Client: The target is a single-stranded DNA-binding protein from an Actinomycetota bacterium, possibly just one domain of it: MANKGNQYKNRVELAGRVSGEPSEKTLPSGDVVAEFRLVIDRDDREGVDTLDVAVWKAQLRKRALSLEAEEWIGIKGVLRRRFWKGSTGIASRWQVEAREIERI

The starting nanobody, numbered sequentially along the chain, is: QVQLQESGGGLVQAGGSLRLSCAVSGIKVSSDPMYWYRQAPGKQRELVAIIRPSGSTLYADSAKGRFTISRDNTKNTVYLQMDNLKPEDTAVYYCNADVNLRDYWGQGTQVTVSS

Computed backbone of the complex, before any changes:
């Protein structure tokens, strides 16, 4: 009997509205990232999910920075946990790393 | 064909002002986001300002409070008003458009700020 190997999968597809103003920053490493928030209404209860989005590729950062608050977009990407040194140790947060951004 | 041509650069003393212009043909400046970038010697090209189709704007931190992006839809021209210029603003300034996933760049205009 041959065992089939498993494949890792990390895919996110979202549609929602932009919240706030997109921003861009240069990290101490020299890497450049654009960031914004995406709001998605919940269909299982009242309220919304507010998701942090990070954009690293230069061409996609330009698109991200042109987004306006309340604009509807679709995102394809991956879920990433980012780590850094905090005041009391290692800190982290989850972000959607966008690979595609589409206005809808 | 889409073409972008910058003008208005030059030599100016610190504290002075310049207005850059970007004449655009082939597209309307109100239909797609329009950008100003700059590149200092030995540095990466960096965003300065965006004007969106709606007319809303976004500025890099280095430009806030000193620079103003605007457009004249009748002349199909984008502007960058630069006030209180500093030596670190010395760079080649580029006009840019993102149209249907294609980038269009002008040739750039040199801004030199002397101390």

Consultant: Every structure and outcome here is a computer prediction, with nothing measured in a lab.

Client: What does p.Thr57Tyr do in the nanobody's CDR2?

Consultant: Predicted affinity is essentially unchanged, so the starting sequence remains the working design. Thr57 only grazes the target's Glu21, and tyrosine does the same. The larger ring apparently finds nothing extra to hold.

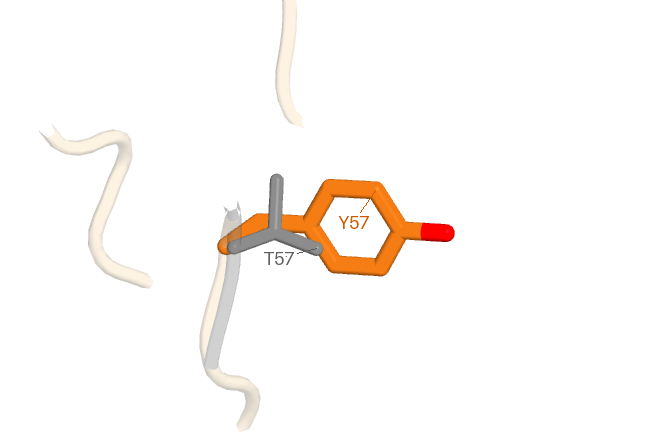
Close-up of p.Thr57Tyr, with the old side chain gray and the new one orange; target residues, blue in these views, are too distant to appear here. In every panel, a dashed line is a polar contact in that particular model; the discussion ignores those that don't recur across predictions.

Client: And p.Tyr35Arg, in CDR1?

Consultant: That variant is far less likely to bind, by the model, and is dropped. Tyr35 lies against the target's Lys62 and hydrogen-bonds to its backbone. With arginine, the nanobody has no reliable placement. A plausible reading is that a flexible, positive side chain makes a poor replacement for a ring beside a lysine.

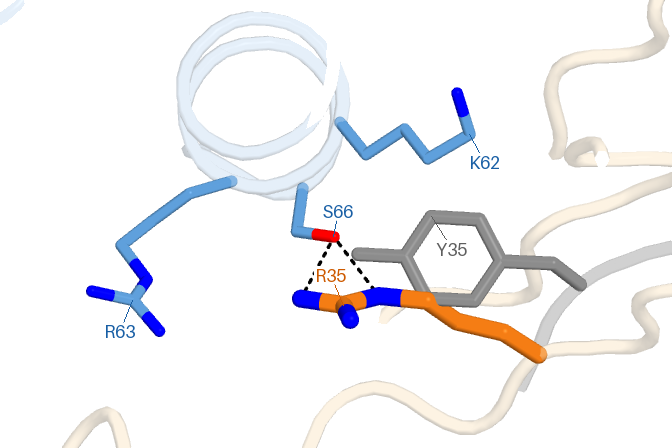
The p.Tyr35Arg mutation with target residues Lys62, Arg63 and Ser66.

Client: How does p.Arg52Tyr fare in CDR2?

Consultant: Predicted affinity is much lower, so Arg52 stays. The arginine forms a salt bridge with the target's Glu21, hydrogen-bonds to the backbone of Leu65, Ser66 and Leu67, and rests against Ser66 and Glu68. The variant's binding mode is uncertain, but a neutral, rigid tyrosine probably cannot replace a positive group that serves both an acid and backbone carbonyls.

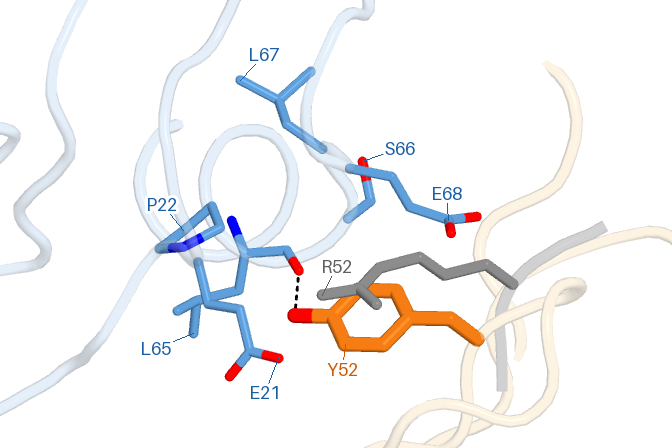
The p.Arg52Tyr mutation with target residues Glu21, Pro22, Leu65, Ser66, Leu67 and Glu68.

Client: What about p.Ser56Ile, in the same loop?

Consultant: The model rates it less likely to bind, and the serine is kept. Ser56 hydrogen-bonds to the target's Glu68, while the variant yields no dependable complex. Isoleucine lacks the hydroxyl and would put a bulky, greasy group beside a charge; either could contribute.

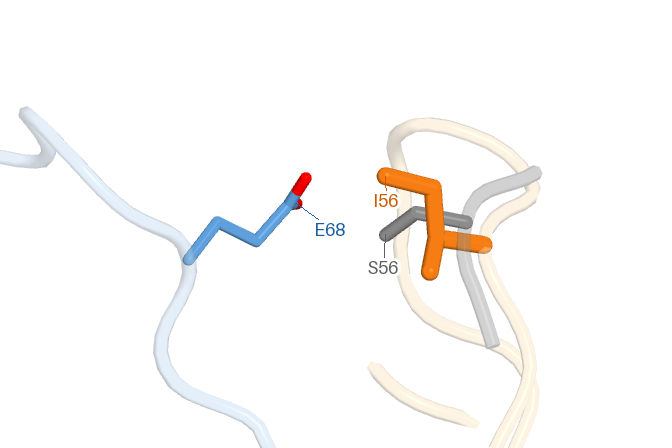
The p.Ser56Ile mutation with the target's Glu68.

Client: What happens with p.Asp103His in CDR3?

Consultant: Predicted affinity is lower, and the working design stands. The nanobody's Asp103 hydrogen-bonds to Gln59 and forms a salt bridge with Lys62, both on a target helix. The histidine variant cannot be positioned with confidence. Losing the negative charge opposite that lysine is the likely cause.

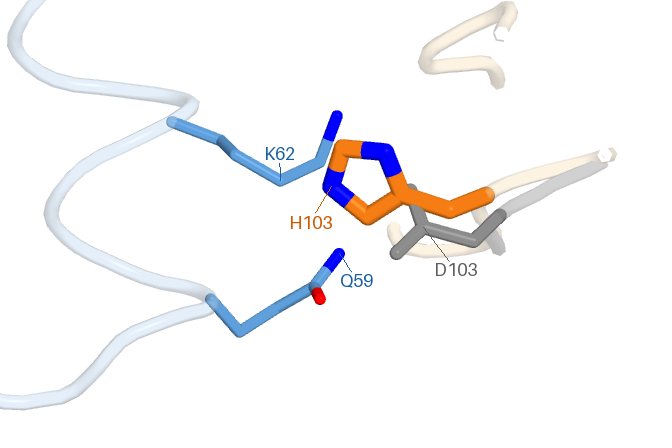
The p.Asp103His variant laid onto the earlier design's pose, with target residues Gln59 and Lys62.

Client: Back in CDR2, what comes of p.Leu58Trp?

Consultant: It is more likely to bind, by the model, and becomes the working design. Leu58 touches the target's Glu21, whereas tryptophan lies against Glu24 and Leu65. Its broad ring seems well suited to covering the leucine and the nonpolar stem of the glutamate.

Nearby, the nanobody's Ile50 gains contact with Ser66, and Ser54 gains a backbone hydrogen bond with Glu68. Ser56 loses its bond to Glu68, so that bond looks dispensable, at least in this arrangement.

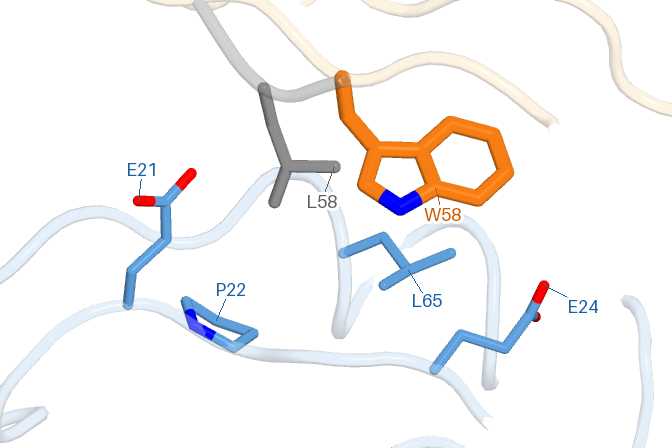
The p.Leu58Trp mutation with target residues Glu21, Pro22, Glu24 and Leu65.

Client: What is the effect of p.Asp103Glu?

Consultant: The model finds it about as likely to bind as the working design, which keeps Asp103. Glutamate preserves the hydrogen bond to the target's Gln59 and the salt bridge with Lys62. Charge appears to matter more than exact length here.

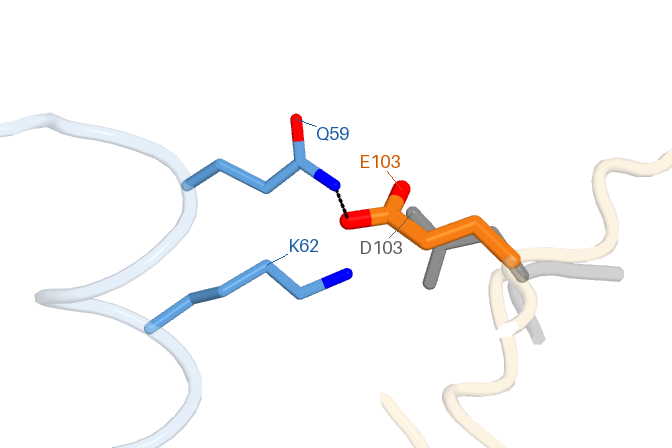
The p.Asp103Glu mutation with target residues Gln59 and Lys62.

Client: And p.Ile50Thr, in CDR2?

Consultant: Predicted affinity falls sharply, so it is set aside. Ile50 sits against the target's Leu65 and Ser66, and with threonine the model cannot settle on a complex. Threonine is branched like isoleucine but smaller and polar, which suggests this spot needs nonpolar bulk against the helix.

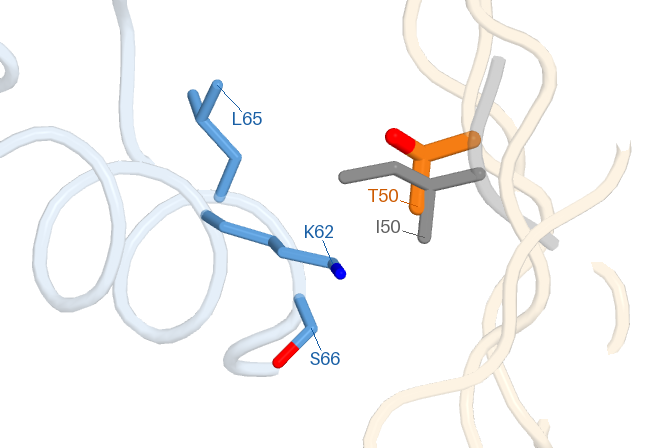
The p.Ile50Thr mutation with target residues Lys62, Leu65 and Ser66.

Client: How does p.Tyr35His compare?

Consultant: There is no real change in predicted affinity, and Tyr35 stays. In the working design, the tyrosine lies against the target's Lys62 and hydrogen-bonds to its backbone and to Ser66. Histidine keeps the side-by-side contact and the Ser66 bond but loses the backbone bond, while the nanobody's Asp98 gains a salt bridge with Lys62. That could be an even trade. Taken with the arginine result, it suggests that a polar, largely uncharged ring suits position 35.

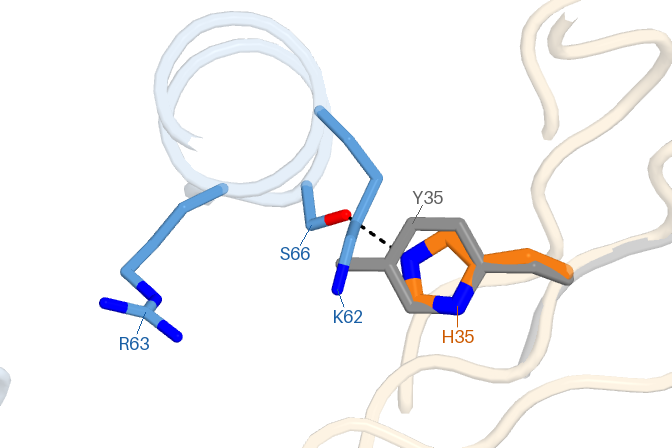
The p.Tyr35His mutation with target residues Lys62, Arg63 and Ser66.

Client: What does p.Ile50Asp give?

Consultant: A variant much less likely to bind, by the model, and it is not carried forward. No trustworthy arrangement emerges to replace the isoleucine's fit against the target's Leu65 and Ser66. Like threonine, aspartate removes nonpolar surface, and burying its charge beside a leucine would probably be costly too.

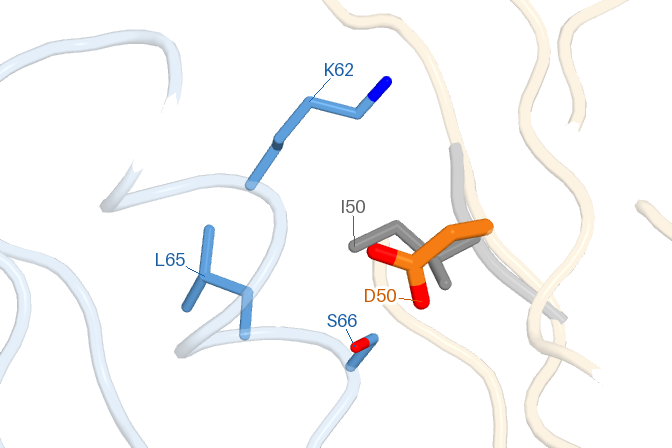
The p.Ile50Asp variant laid onto the earlier design's pose, with target residues Lys62, Leu65 and Ser66.

Client: And p.Asp103Leu?

Consultant: Predicted affinity is lower, so the aspartate remains. Leucine still touches the target's Lys62, but the salt bridge and the hydrogen bond to Gln59 are gone. With glutamate tolerated and both histidine and leucine disfavored, the position seems to call for an acid.

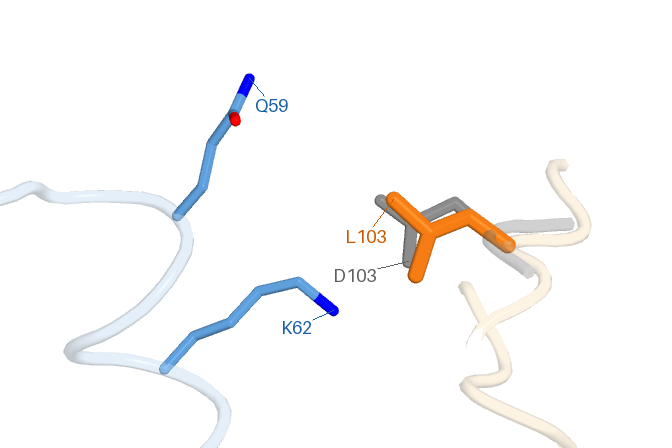
The p.Asp103Leu mutation with target residues Gln59 and Lys62.

Client: What about p.Leu101Tyr, also in CDR3?

Consultant: Predicted affinity is higher, and the mutation joins Trp58 in the working design. Leu101 rests against the target's Arg63. Tyrosine keeps that contact and reaches a target strand, touching Glu102 and hydrogen-bonding to the backbone of Arg103. The gain plausibly comes from pairing an aromatic face, a good partner for arginine, with a hydroxyl at the far end.

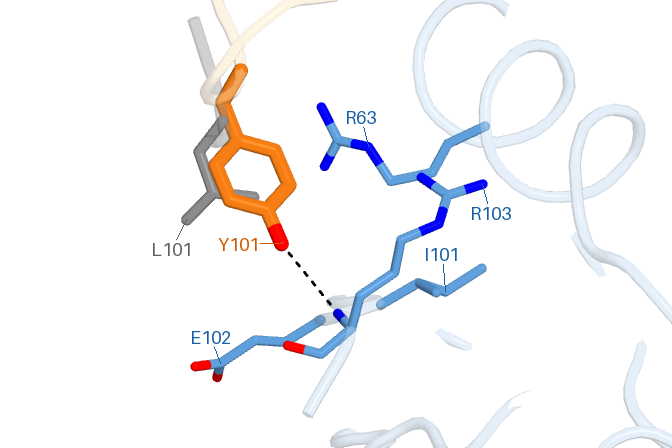
The p.Leu101Tyr mutation with target residues Arg63, Ile101, Glu102 and Arg103.

Client: How does p.Asp98Phe do in that loop?

Consultant: By the model, it is far less likely to bind, and it is discarded. In the working design, the nanobody's Asp98 forms a salt bridge with the target's Arg63. The phenylalanine variant has no well-defined docking position. Although a ring is accommodated beside Arg63 at position 101, here it apparently cannot stand in for the charge.

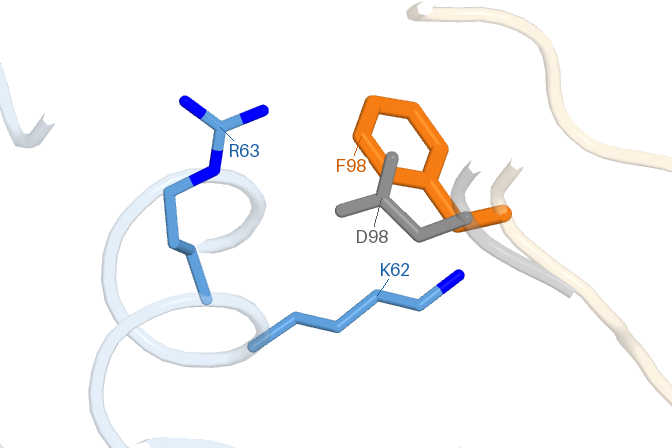
The p.Asp98Phe mutation with target residues Lys62 and Arg63.

Client: What does p.Arg52Lys change?

Consultant: Predicted affinity stays about level, and the working design keeps arginine. Lysine reproduces the salt bridge with the target's Glu21, the hydrogen bonds to the backbone of Leu65 and Leu67, and the contact with Ser66 and Glu68. Set against tyrosine, this points to a need for a long, positive hydrogen-bond donor, with either basic residue able to serve.

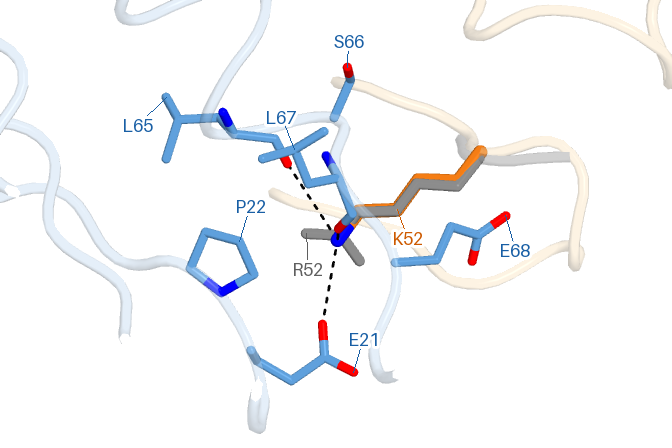
The p.Arg52Lys mutation with target residues Glu21, Pro22, Leu65, Ser66, Leu67 and Glu68.

Client: And p.Asp98Lys?

Consultant: Predicted affinity is far lower, so it is not adopted. The mutation removes the acid that pairs with the target's Arg63, and the model is unsure where the nanobody would sit. A positive charge near Arg63 and Lys62 would be expected to turn attraction into repulsion.

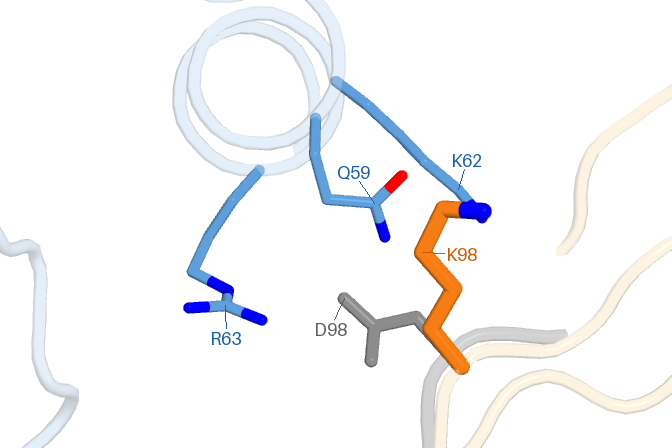
The p.Asp98Lys variant laid onto the earlier design's pose, with target residues Gln59, Lys62 and Arg63.

Client: What is the outcome of p.Trp58His?

Consultant: It is less likely to bind, by the model, and Trp58 is retained. Tryptophan spans the target's Glu24 and Leu65, while histidine holds only Leu65. Since leucine also falls short of tryptophan here, the advantage probably lies in a large ring that covers both residues.

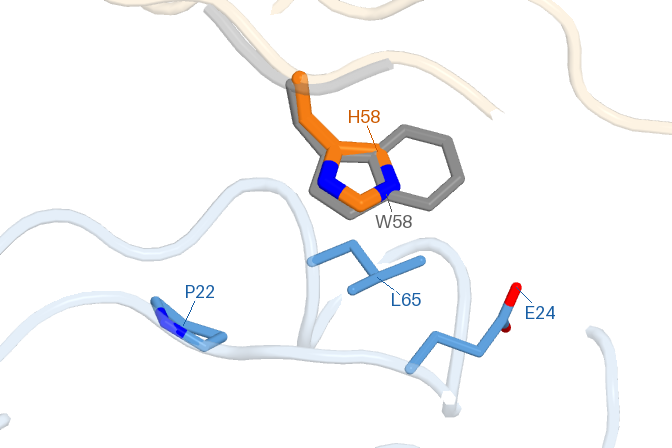
The p.Trp58His mutation with target residues Pro22, Glu24 and Leu65.

Client: How about p.Asp98Glu?

Consultant: Predicted affinity is higher, and this variant becomes the working design. Glutamate forms a salt bridge with the target's Arg63, just as aspartate does, while the nanobody's Tyr35 loses its hydrogen bond to the Lys62 backbone. These contacts do not explain the gain. The longer side chain might meet the arginine at a better angle, but that is conjecture.

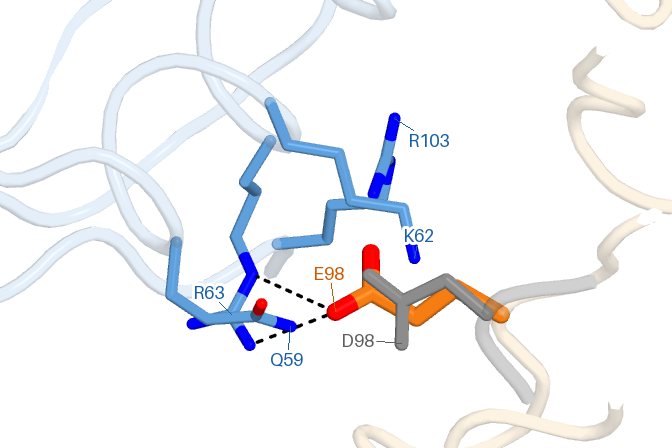
The p.Asp98Glu mutation with target residues Gln59, Lys62, Arg63 and Arg103.

Client: Which design is best overall?

Consultant: The one carrying p.Leu58Trp/p.Asp98Glu/p.Leu101Tyr. By the model, it is far more likely to bind than the starting nanobody, and its interface is predicted with confidence. Its sequence is: QVQLQESGGGLVQAGGSLRLSCAVSGIKVSSDPMYWYRQAPGKQRELVAIIRPSGSTWYADSAKGRFTISRDNTKNTVYLQMDNLKPEDTAVYYCNAEVNYRDYWGQGTQVTVSS

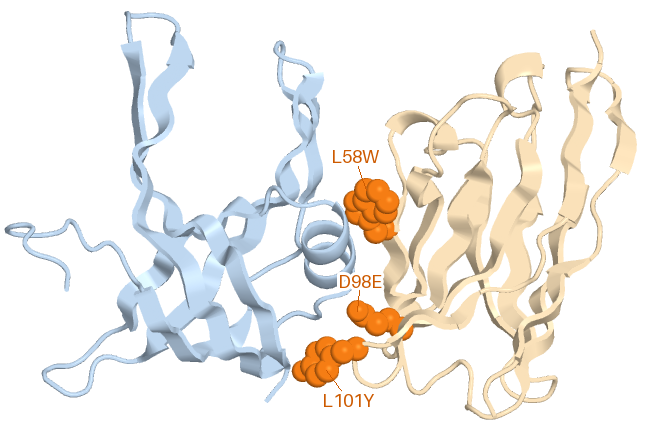
The whole final complex, with the target pale blue, the nanobody pale orange and the side chains that differ from the start as orange spheres.

Client: So what does this target want from a binder?

Consultant: The predictions favor matching the charges around the target's helical stretch from Gln59 to Ser66 while covering its nonpolar surface. On the basic side, they favor acids in CDR3: glutamate over aspartate at 98, facing Arg63, and either acid at 103, facing Lys62 and Gln59. On the acidic side, they favor arginine or lysine at the binder's position 52, reaching Glu21 and the backbone of Leu65 and Leu67.

For surface contact, they favor isoleucine at 50 against Leu65 and Ser66, tryptophan at 58 across Glu24 and Leu65, and tyrosine or histidine at 35 against Lys62. Tyrosine at 101 extends the interface from Arg63 to Glu102 and the Arg103 backbone. The binder's Pro33, Tyr37, Ser54 and Asn96 also make contacts, but no variant tests their importance, and position 57 accepts threonine or tyrosine alike.

The predictions argue against removing the acid at 98 or 103, placing a positive charge at 35 or 98, swapping the base at 52 for a ring, putting a small polar or charged residue at 50, shrinking the ring at 58, and adding nonpolar bulk at 56.